# Edits to a minibinder against ribosomal protein S7

The target was ribosomal protein S7 from *Cephaleuros*, possibly a single domain of it.

Target sequence: MLQLKEITKQNPIEILEKAVQNASPTVEVKAKRIGGAVYQVPIKVARPRAQTLALRWILMETKSKSRKSIVLNLSNGILEASKGSGLAIRKKEELHRAAEAN

Starting binder: SEEEEEFEEIEAKAIIRLIIRQIAWKMIPKAVESLIKIIEGGEGESDEKWRKKAEKAAETIINNATFIIELMDEEEEEEEELEEEEEQ

The two are predicted to dock like this:
């Protein structure tokens, strides 16, 4: 309920755009085989793929929570991402850490 | 020729995927706006009708987002298959 009130006070399209932007990665790793070893090579992420990854991670939090209210889970996931927090942001940061380590 | 027909099928598949992806990306903001309006206006309807409308809007968001994600996964699988064929 409190999360829904925050959403209703702001422009929902701007909240969605901010959520996707915050959860969109700029780099990722791609596994490459060199000889007999597999290496993780950092590559830039194109914007369409970055936005799709952001959607995936926002939905992951929605699906991983309880089955009580899909409305509340989805709204909270979007709102948290728009504020720069939540599972989607942690997934983006994890991907960036992996890219930096390689 | 067979090569021309194969290129036409590949181009048609890419065009269809582009159109579907564009439609899905347009539906998500509309469904989010609808969900917020339902939340704002829910006091004017029964709790059951409000809940059903909100759930339908949320399902629309999830279904369209899932469709976009699945298209990306399919495209990646096809790219991996092409790379494997080139290595042979």
């Amino acid at each position: 309920m409190l999360q829904l009130k925050e959403i209703t006070k702001q422009n929902p399209i701007e909240i969605l755009e901010k959520a996707v932007q915050n959860a969109s990665p700029t780099v990722e790793v791609k596994a490459k085989r060199i000889g007999g070893a597999v290496y993780q090579v950092p590559i830039k992420v194109a914007r369409p793929r970055a936005q799709t990854l952001a959607l995936r991670w926002i939905l992951m939090e929605t699906k991983s929570k309880s089955r009580k209210s899909i409305v509340l889970n989805l709204s909270n996931g979007i709102l948290e991402a728009s504020k720069g927090s939540g599972l989607a942001i942690r997934k983006k940061e994890e991907l960036h850490r992996a890219a930096e380590a390689n | 020729s067979e090569e021309e027909e194969e290129f036409e099928e590949i181009e048609a598949k890419a065009i269809i995927r582009l159109i579907i992806r564009q439609i899905a990306w347009k539906m998500i903001p509309k469904a989010v706006e609808s969900l917020i309006k339902i939340i704002e206006g829910g006091e004017g309807e029964s709790d059951e009708k409000w809940r059903k409308k909100a759930e339908k809007a949320a399902e629309t968001i999830i279904n369209n987002a899932t469709f976009i994600i699945e298209l990306m996964d399919e495209e990646e699988e096809e790219e991996e298959e092409l790379e494997e064929e080139e290595e042979q």

Binding was never measured: every structure and outcome described here came from computational prediction.

## Helix 1 and the target's N-terminal segment

The first trial paired I39V with A54L, and predicted target engagement fell far below that of the starting design, the initial incumbent. Binder I39, on helix 1, had rested against target L4 and T8, and A54, on helix 2, against target V71. The variant could not be placed reliably. Either a shortened contact or crowding by leucine could have been responsible.

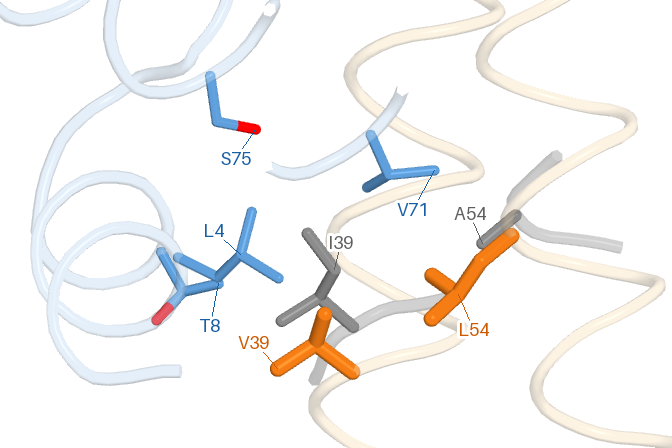
I39V and A54L near target L4, T8, V71 and S75, with old side chains in gray, new ones in orange and target residues in blue. In every panel, a dashed line is a polar contact in that particular model; the text follows the consensus of the predictions, so the two can differ.

In the second trial, E40R presumably made the binder superior to the incumbent, and it was carried forward. Glutamate had simply leaned on target T8. Arginine retained that contact, reached P12 and hydrogen-bonded to the backbone of I7, T8 and Q10. Its guanidinium group can donate to backbone carbonyls, as a carboxylate cannot, which probably outweighed the nonpolar contacts lost at binder V32, I36 and A58.

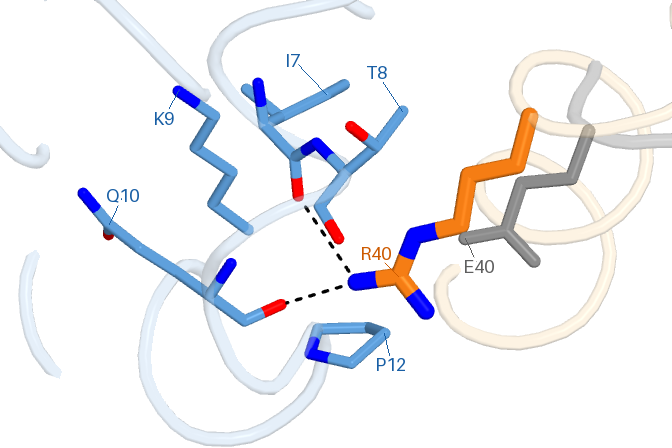
E40R with target I7, T8, Q10 and P12.

## Positions around the target's L16 and L55

W25F, the third trial, was predicted to bind far more loosely than the incumbent. The tryptophan, on helix 1, had lain against target Q51 and L55, whereas phenylalanine yielded no dependable model of the complex. The smaller ring may have covered too little of this surface.

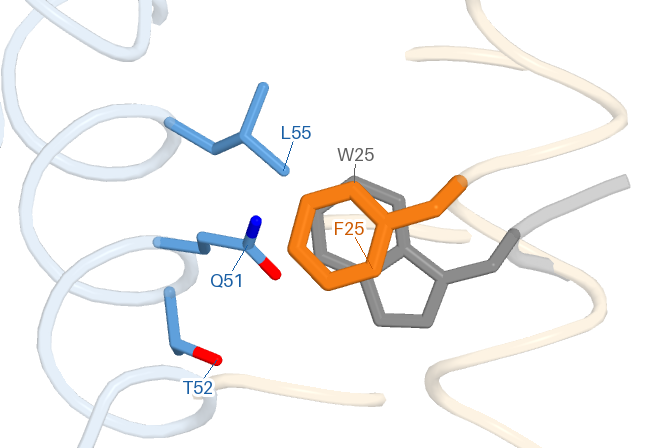
W25F with target Q51, T52 and L55.

The fourth trial, R21M, also sharply reduced predicted engagement. Neither side chain at this helix 1 position kept steady contact with the target. Elsewhere, binder L35, I62 and M72 gained contacts, while I68 left target T52 and M72 left L53. These shifts did not explain so large a loss.

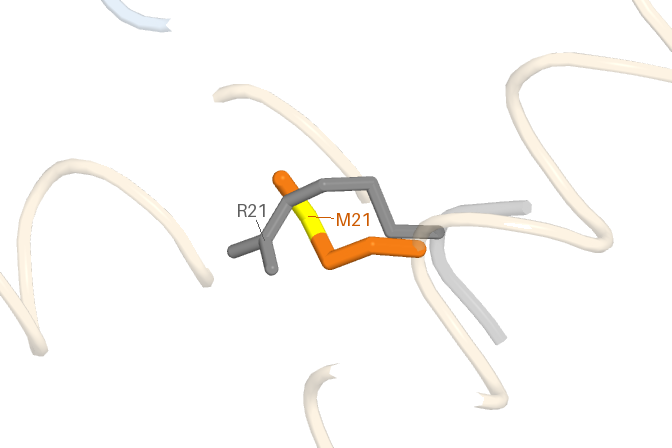
R21M, with no target residue close enough to be drawn.

In the fifth trial, V32I and A58K together presumably left the binder far inferior to the incumbent. Binder V32 had met target L16, and A58, on helix 2, had met V71. The pair gave no trustworthy binding mode. Both edits added bulk beside hydrophobic residues, and lysine added charge, but their effects could not be separated.

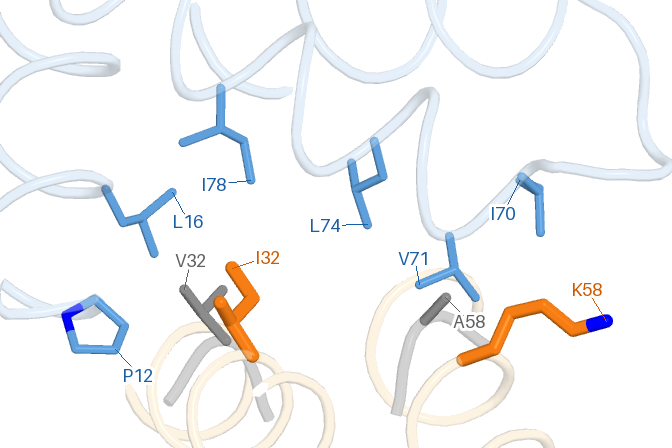
V32I and A58K with target P12, L16, I70, V71, L74 and I78.

## The polar rim and hydrophobic contacts of both helices

The sixth trial, E8A with E76N, was expected to bind much more loosely. Binder position 8 had no steady target contact before or after. On helix 2, E76 had formed a salt bridge with target R49, which the shorter, neutral asparagine only grazed. Losing that charge pair was a plausible cause, although E8A could have contributed.

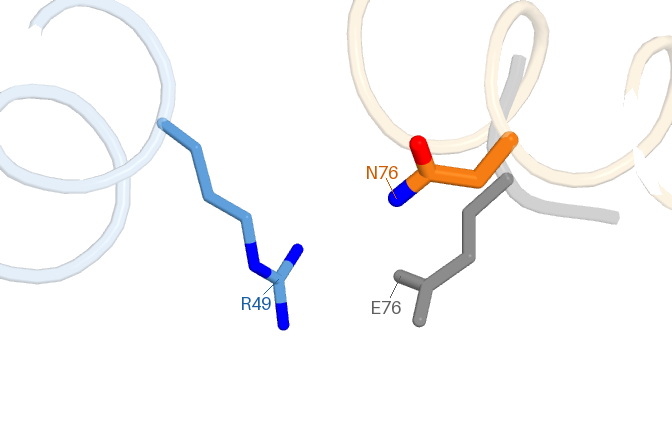
E76N with target R49.

With I28L, the seventh trial, modelled engagement dropped steeply. The isoleucine on helix 1 had only brushed target L16 and L55. Leucine settled against L55, as did binder A65 and I68, and V32 regained target P12. However, R40 lost its hydrogen bond to target I7, and M72 lost L53. Closer local packing thus did not ensure a better prediction, and the contacts left the size of the drop unexplained.

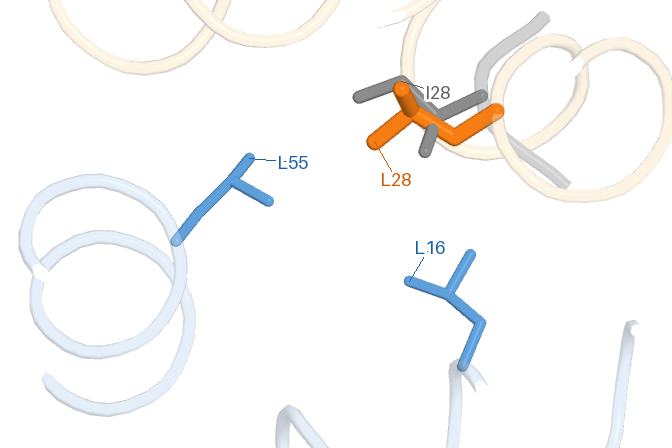
I28L with target L16 and L55.

For binding the target, the eighth trial's E55S was presumably far inferior to the incumbent. Binder E55, on helix 2, had lain against target V71, which serine scarcely reached, and the R40 bond to target I7 disappeared. Serine's short side chain and weaker preference for helices may both have mattered.

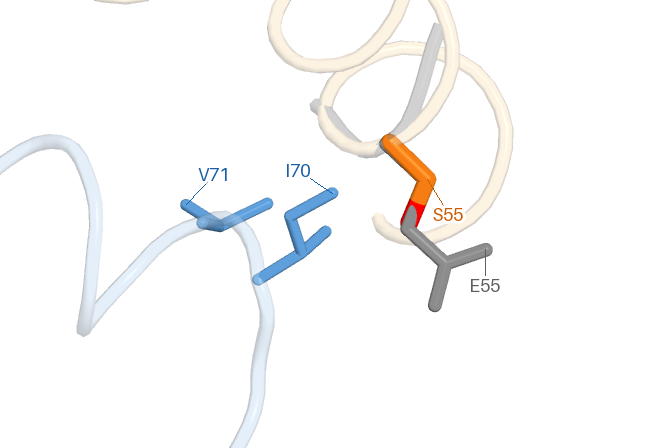
E55S with target I70 and V71.

The ninth trial tested A54L alone, and the prediction was again for far looser binding. The alanine's contact with target V71 gave way to a complex that could not be modelled with any certainty. This suggested that there was little room for leucine here, and that A54L could have accounted for the first trial without I39V.

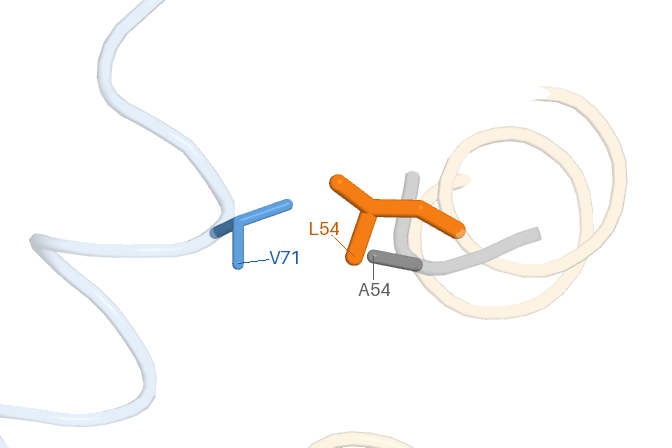
A54L beside target V71, with the variant laid onto the earlier design's pose.

In the tenth trial, R40N and E83D greatly reduced predicted engagement. Asparagine still touched and hydrogen-bonded to target T8, but gave up arginine's backbone bonds to I7 and Q10 and its contact with P12. On helix 2, D83 preserved the salt bridge to target K30. The shorter reach at position 40 was therefore the likelier cause, though it was not isolated.

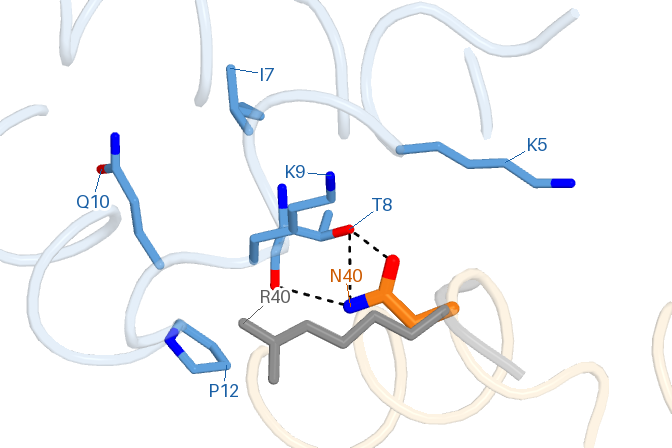
R40N with target I7, T8, Q10 and P12.

E33K with E55K, the eleventh trial, presumably made the binder much poorer than the incumbent. Binder E33, on helix 1, had lightly touched target P12 and I13, while E55 had met V71. No convincing arrangement emerged for the variant. The charge reversals may have been unwelcome on a target rich in lysine and arginine, but neither could be singled out.

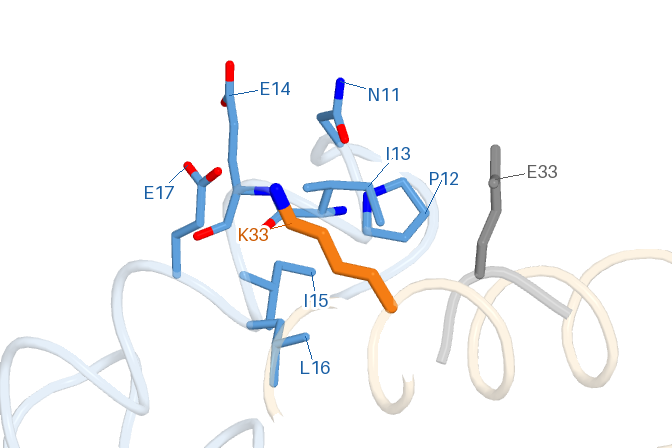
E33K near target P12, I13 and L16, with the variant laid onto the earlier design's pose.

## Helix 2 against the target's P48–L59 stretch

The twelfth trial, I68L, was predicted to be far looser than the incumbent. Binder I68 had rested on target T52, and with leucine the binder's placement became uncertain. Because these side chains are isomers, the result pointed to the position of the branch rather than to overall size.

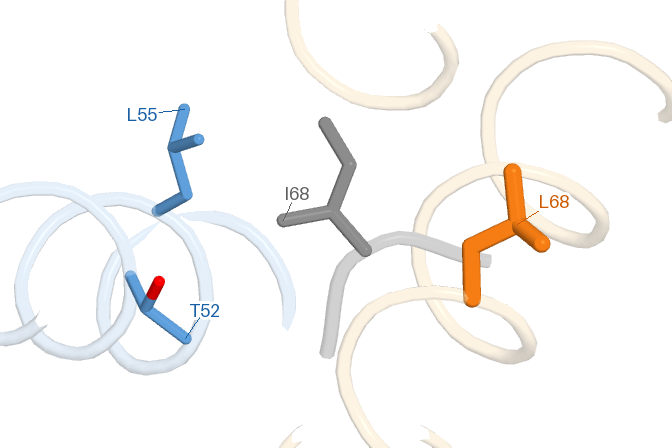
I68L with target T52 and L55.

Computed engagement was also much reduced in the thirteenth trial, which combined A65V and D73Q. Binder A65 had faced target L59, and D73 had formed a salt bridge with R56. The variant had no reliably predicted complex. Glutamine could not preserve the charge pair, a reasonable explanation, although the valine's share was unknown.

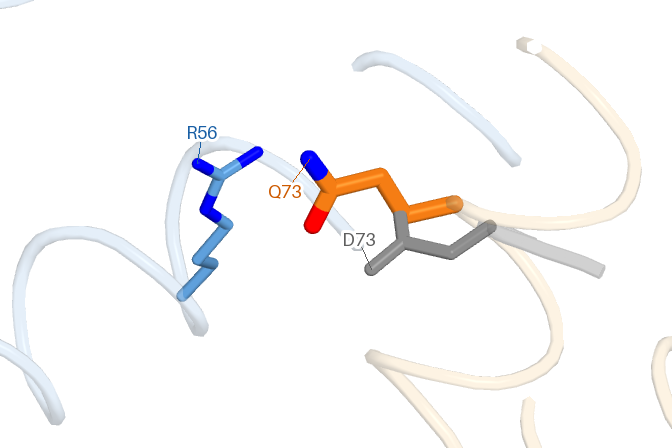
D73Q with target R56.

In the fourteenth trial, P29A and M72Q presumably improved on the incumbent, and both were carried forward alongside E40R. On helix 1, P29 had pressed against target L16, whereas alanine only skimmed I13 and L16. Binder Q72 kept methionine's contacts with target R49 and T52 and exchanged L53 for P48. Binder W25 gained target V20, I28 closed on L16 and L35 reached S75, while I68 left T52. Removing proline may have relaxed the helix, and glutamine may have suited the polar surroundings, but neither edit was tested alone.

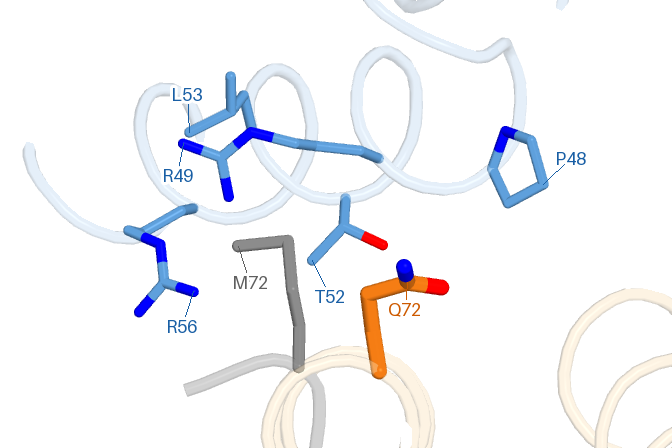
M72Q with target P48, R49, T52, L53 and R56.

E55R with A65I, the fifteenth trial, was probably indistinguishable in binding from the new incumbent and was not kept. Binder I65 met target L55 and L59 just as alanine had, so added bulk was tolerated in this setting. Binder R55 only brushed target I70 and V71, R40 lost its bond to I7, and I69 left L55. E55S had shown similar losses at V71 and I7, so those alone were unlikely to explain its poor result.

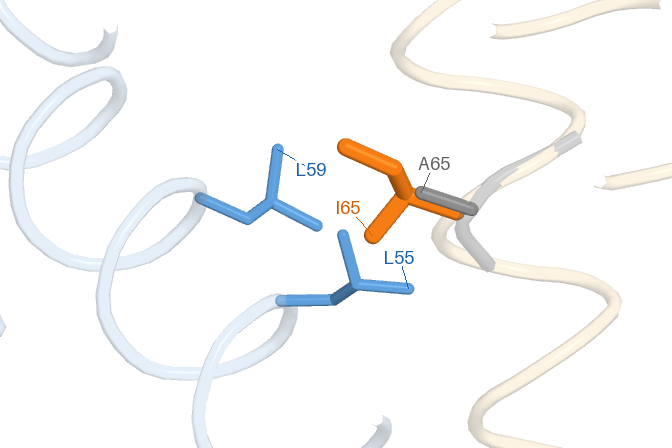
A65I with target L55 and L59.

## Aromatic side chains on helix 1

The sixteenth trial, I36F, left predicted engagement comparable to the incumbent's, and it was not retained. Phenylalanine kept isoleucine's contacts with target P12 and I15 and extended to S75, I78 and L79. Binder V32 gained target P12, while L35 lost L74. The site evidently had room for a ring, but the wider contact brought no clear benefit.

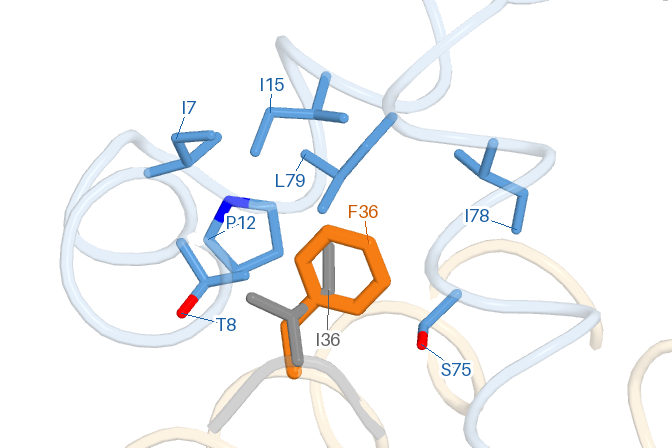
I36F with target P12, I15, S75, I78 and L79.

In the seventeenth trial, W25F presumably made the binder inferior to the incumbent, though less severely than before. Tryptophan had spanned target V20 and L55. Phenylalanine held L55 but met Q51 in place of V20, and binder L35 lost target L74. Both tests of this edit were consistent with a preference for the larger ring.

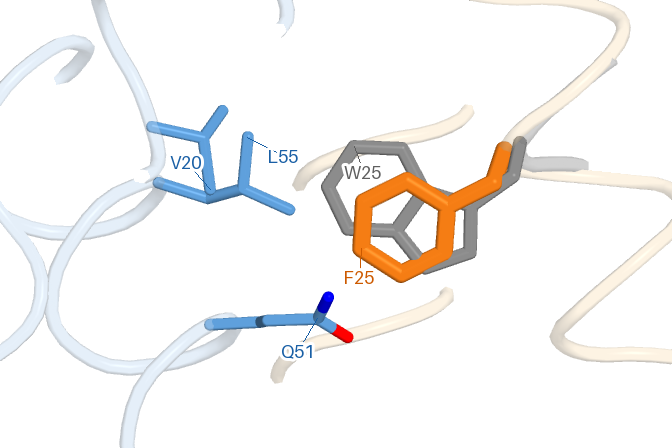
W25F with target V20, Q51 and L55.

## What the target favors

The best design came from the fourteenth trial and carried P29A, E40R and M72Q. It was predicted to bind far better than the start, with a confidently modelled interface.

Final binder: SEEEEEFEEIEAKAIIRLIIRQIAWKMIAKAVESLIKIIRGGEGESDEKWRKKAEKAAETIINNATFIIELQDEEEEEEEELEEEEEQ

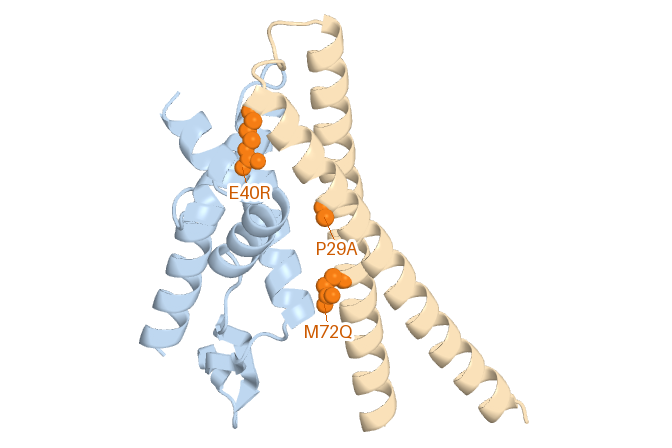
The whole final complex, with the target in pale blue, the binder in pale orange and side chains that differ from the start as orange spheres.

The predictions favored a closely fitted, largely hydrophobic face. On binder helix 1, W25 supplied a large ring against target V20 and L55, I28 and V32 covered L16, I36 met P12 and I15, and L35 and I39 reached L74 and V71, respectively. On helix 2, a small A54 suited target V71, I61 and I62 met L74 and I70, and A65, I68 and I69 gathered around L55. Positions 36 and 65 accepted larger nonpolar side chains without evident gain, the latter alongside E55R.

At the edges, the predictions favored a long hydrogen-bond donor, R40, for the backbone of target I7 and Q10. Acidic D73 and E76 complemented target R56 and R49, although each was removed only alongside another edit. Alanine at 29 and glutamine at 72 were favored as a pair.

The changes to avoid, by these predictions, were a smaller ring at 25, leucine at 28, 54 or 68, serine at 55 and methionine at 21. Shortening R40 or neutralizing the acidic partners of the target's arginines also appeared risky.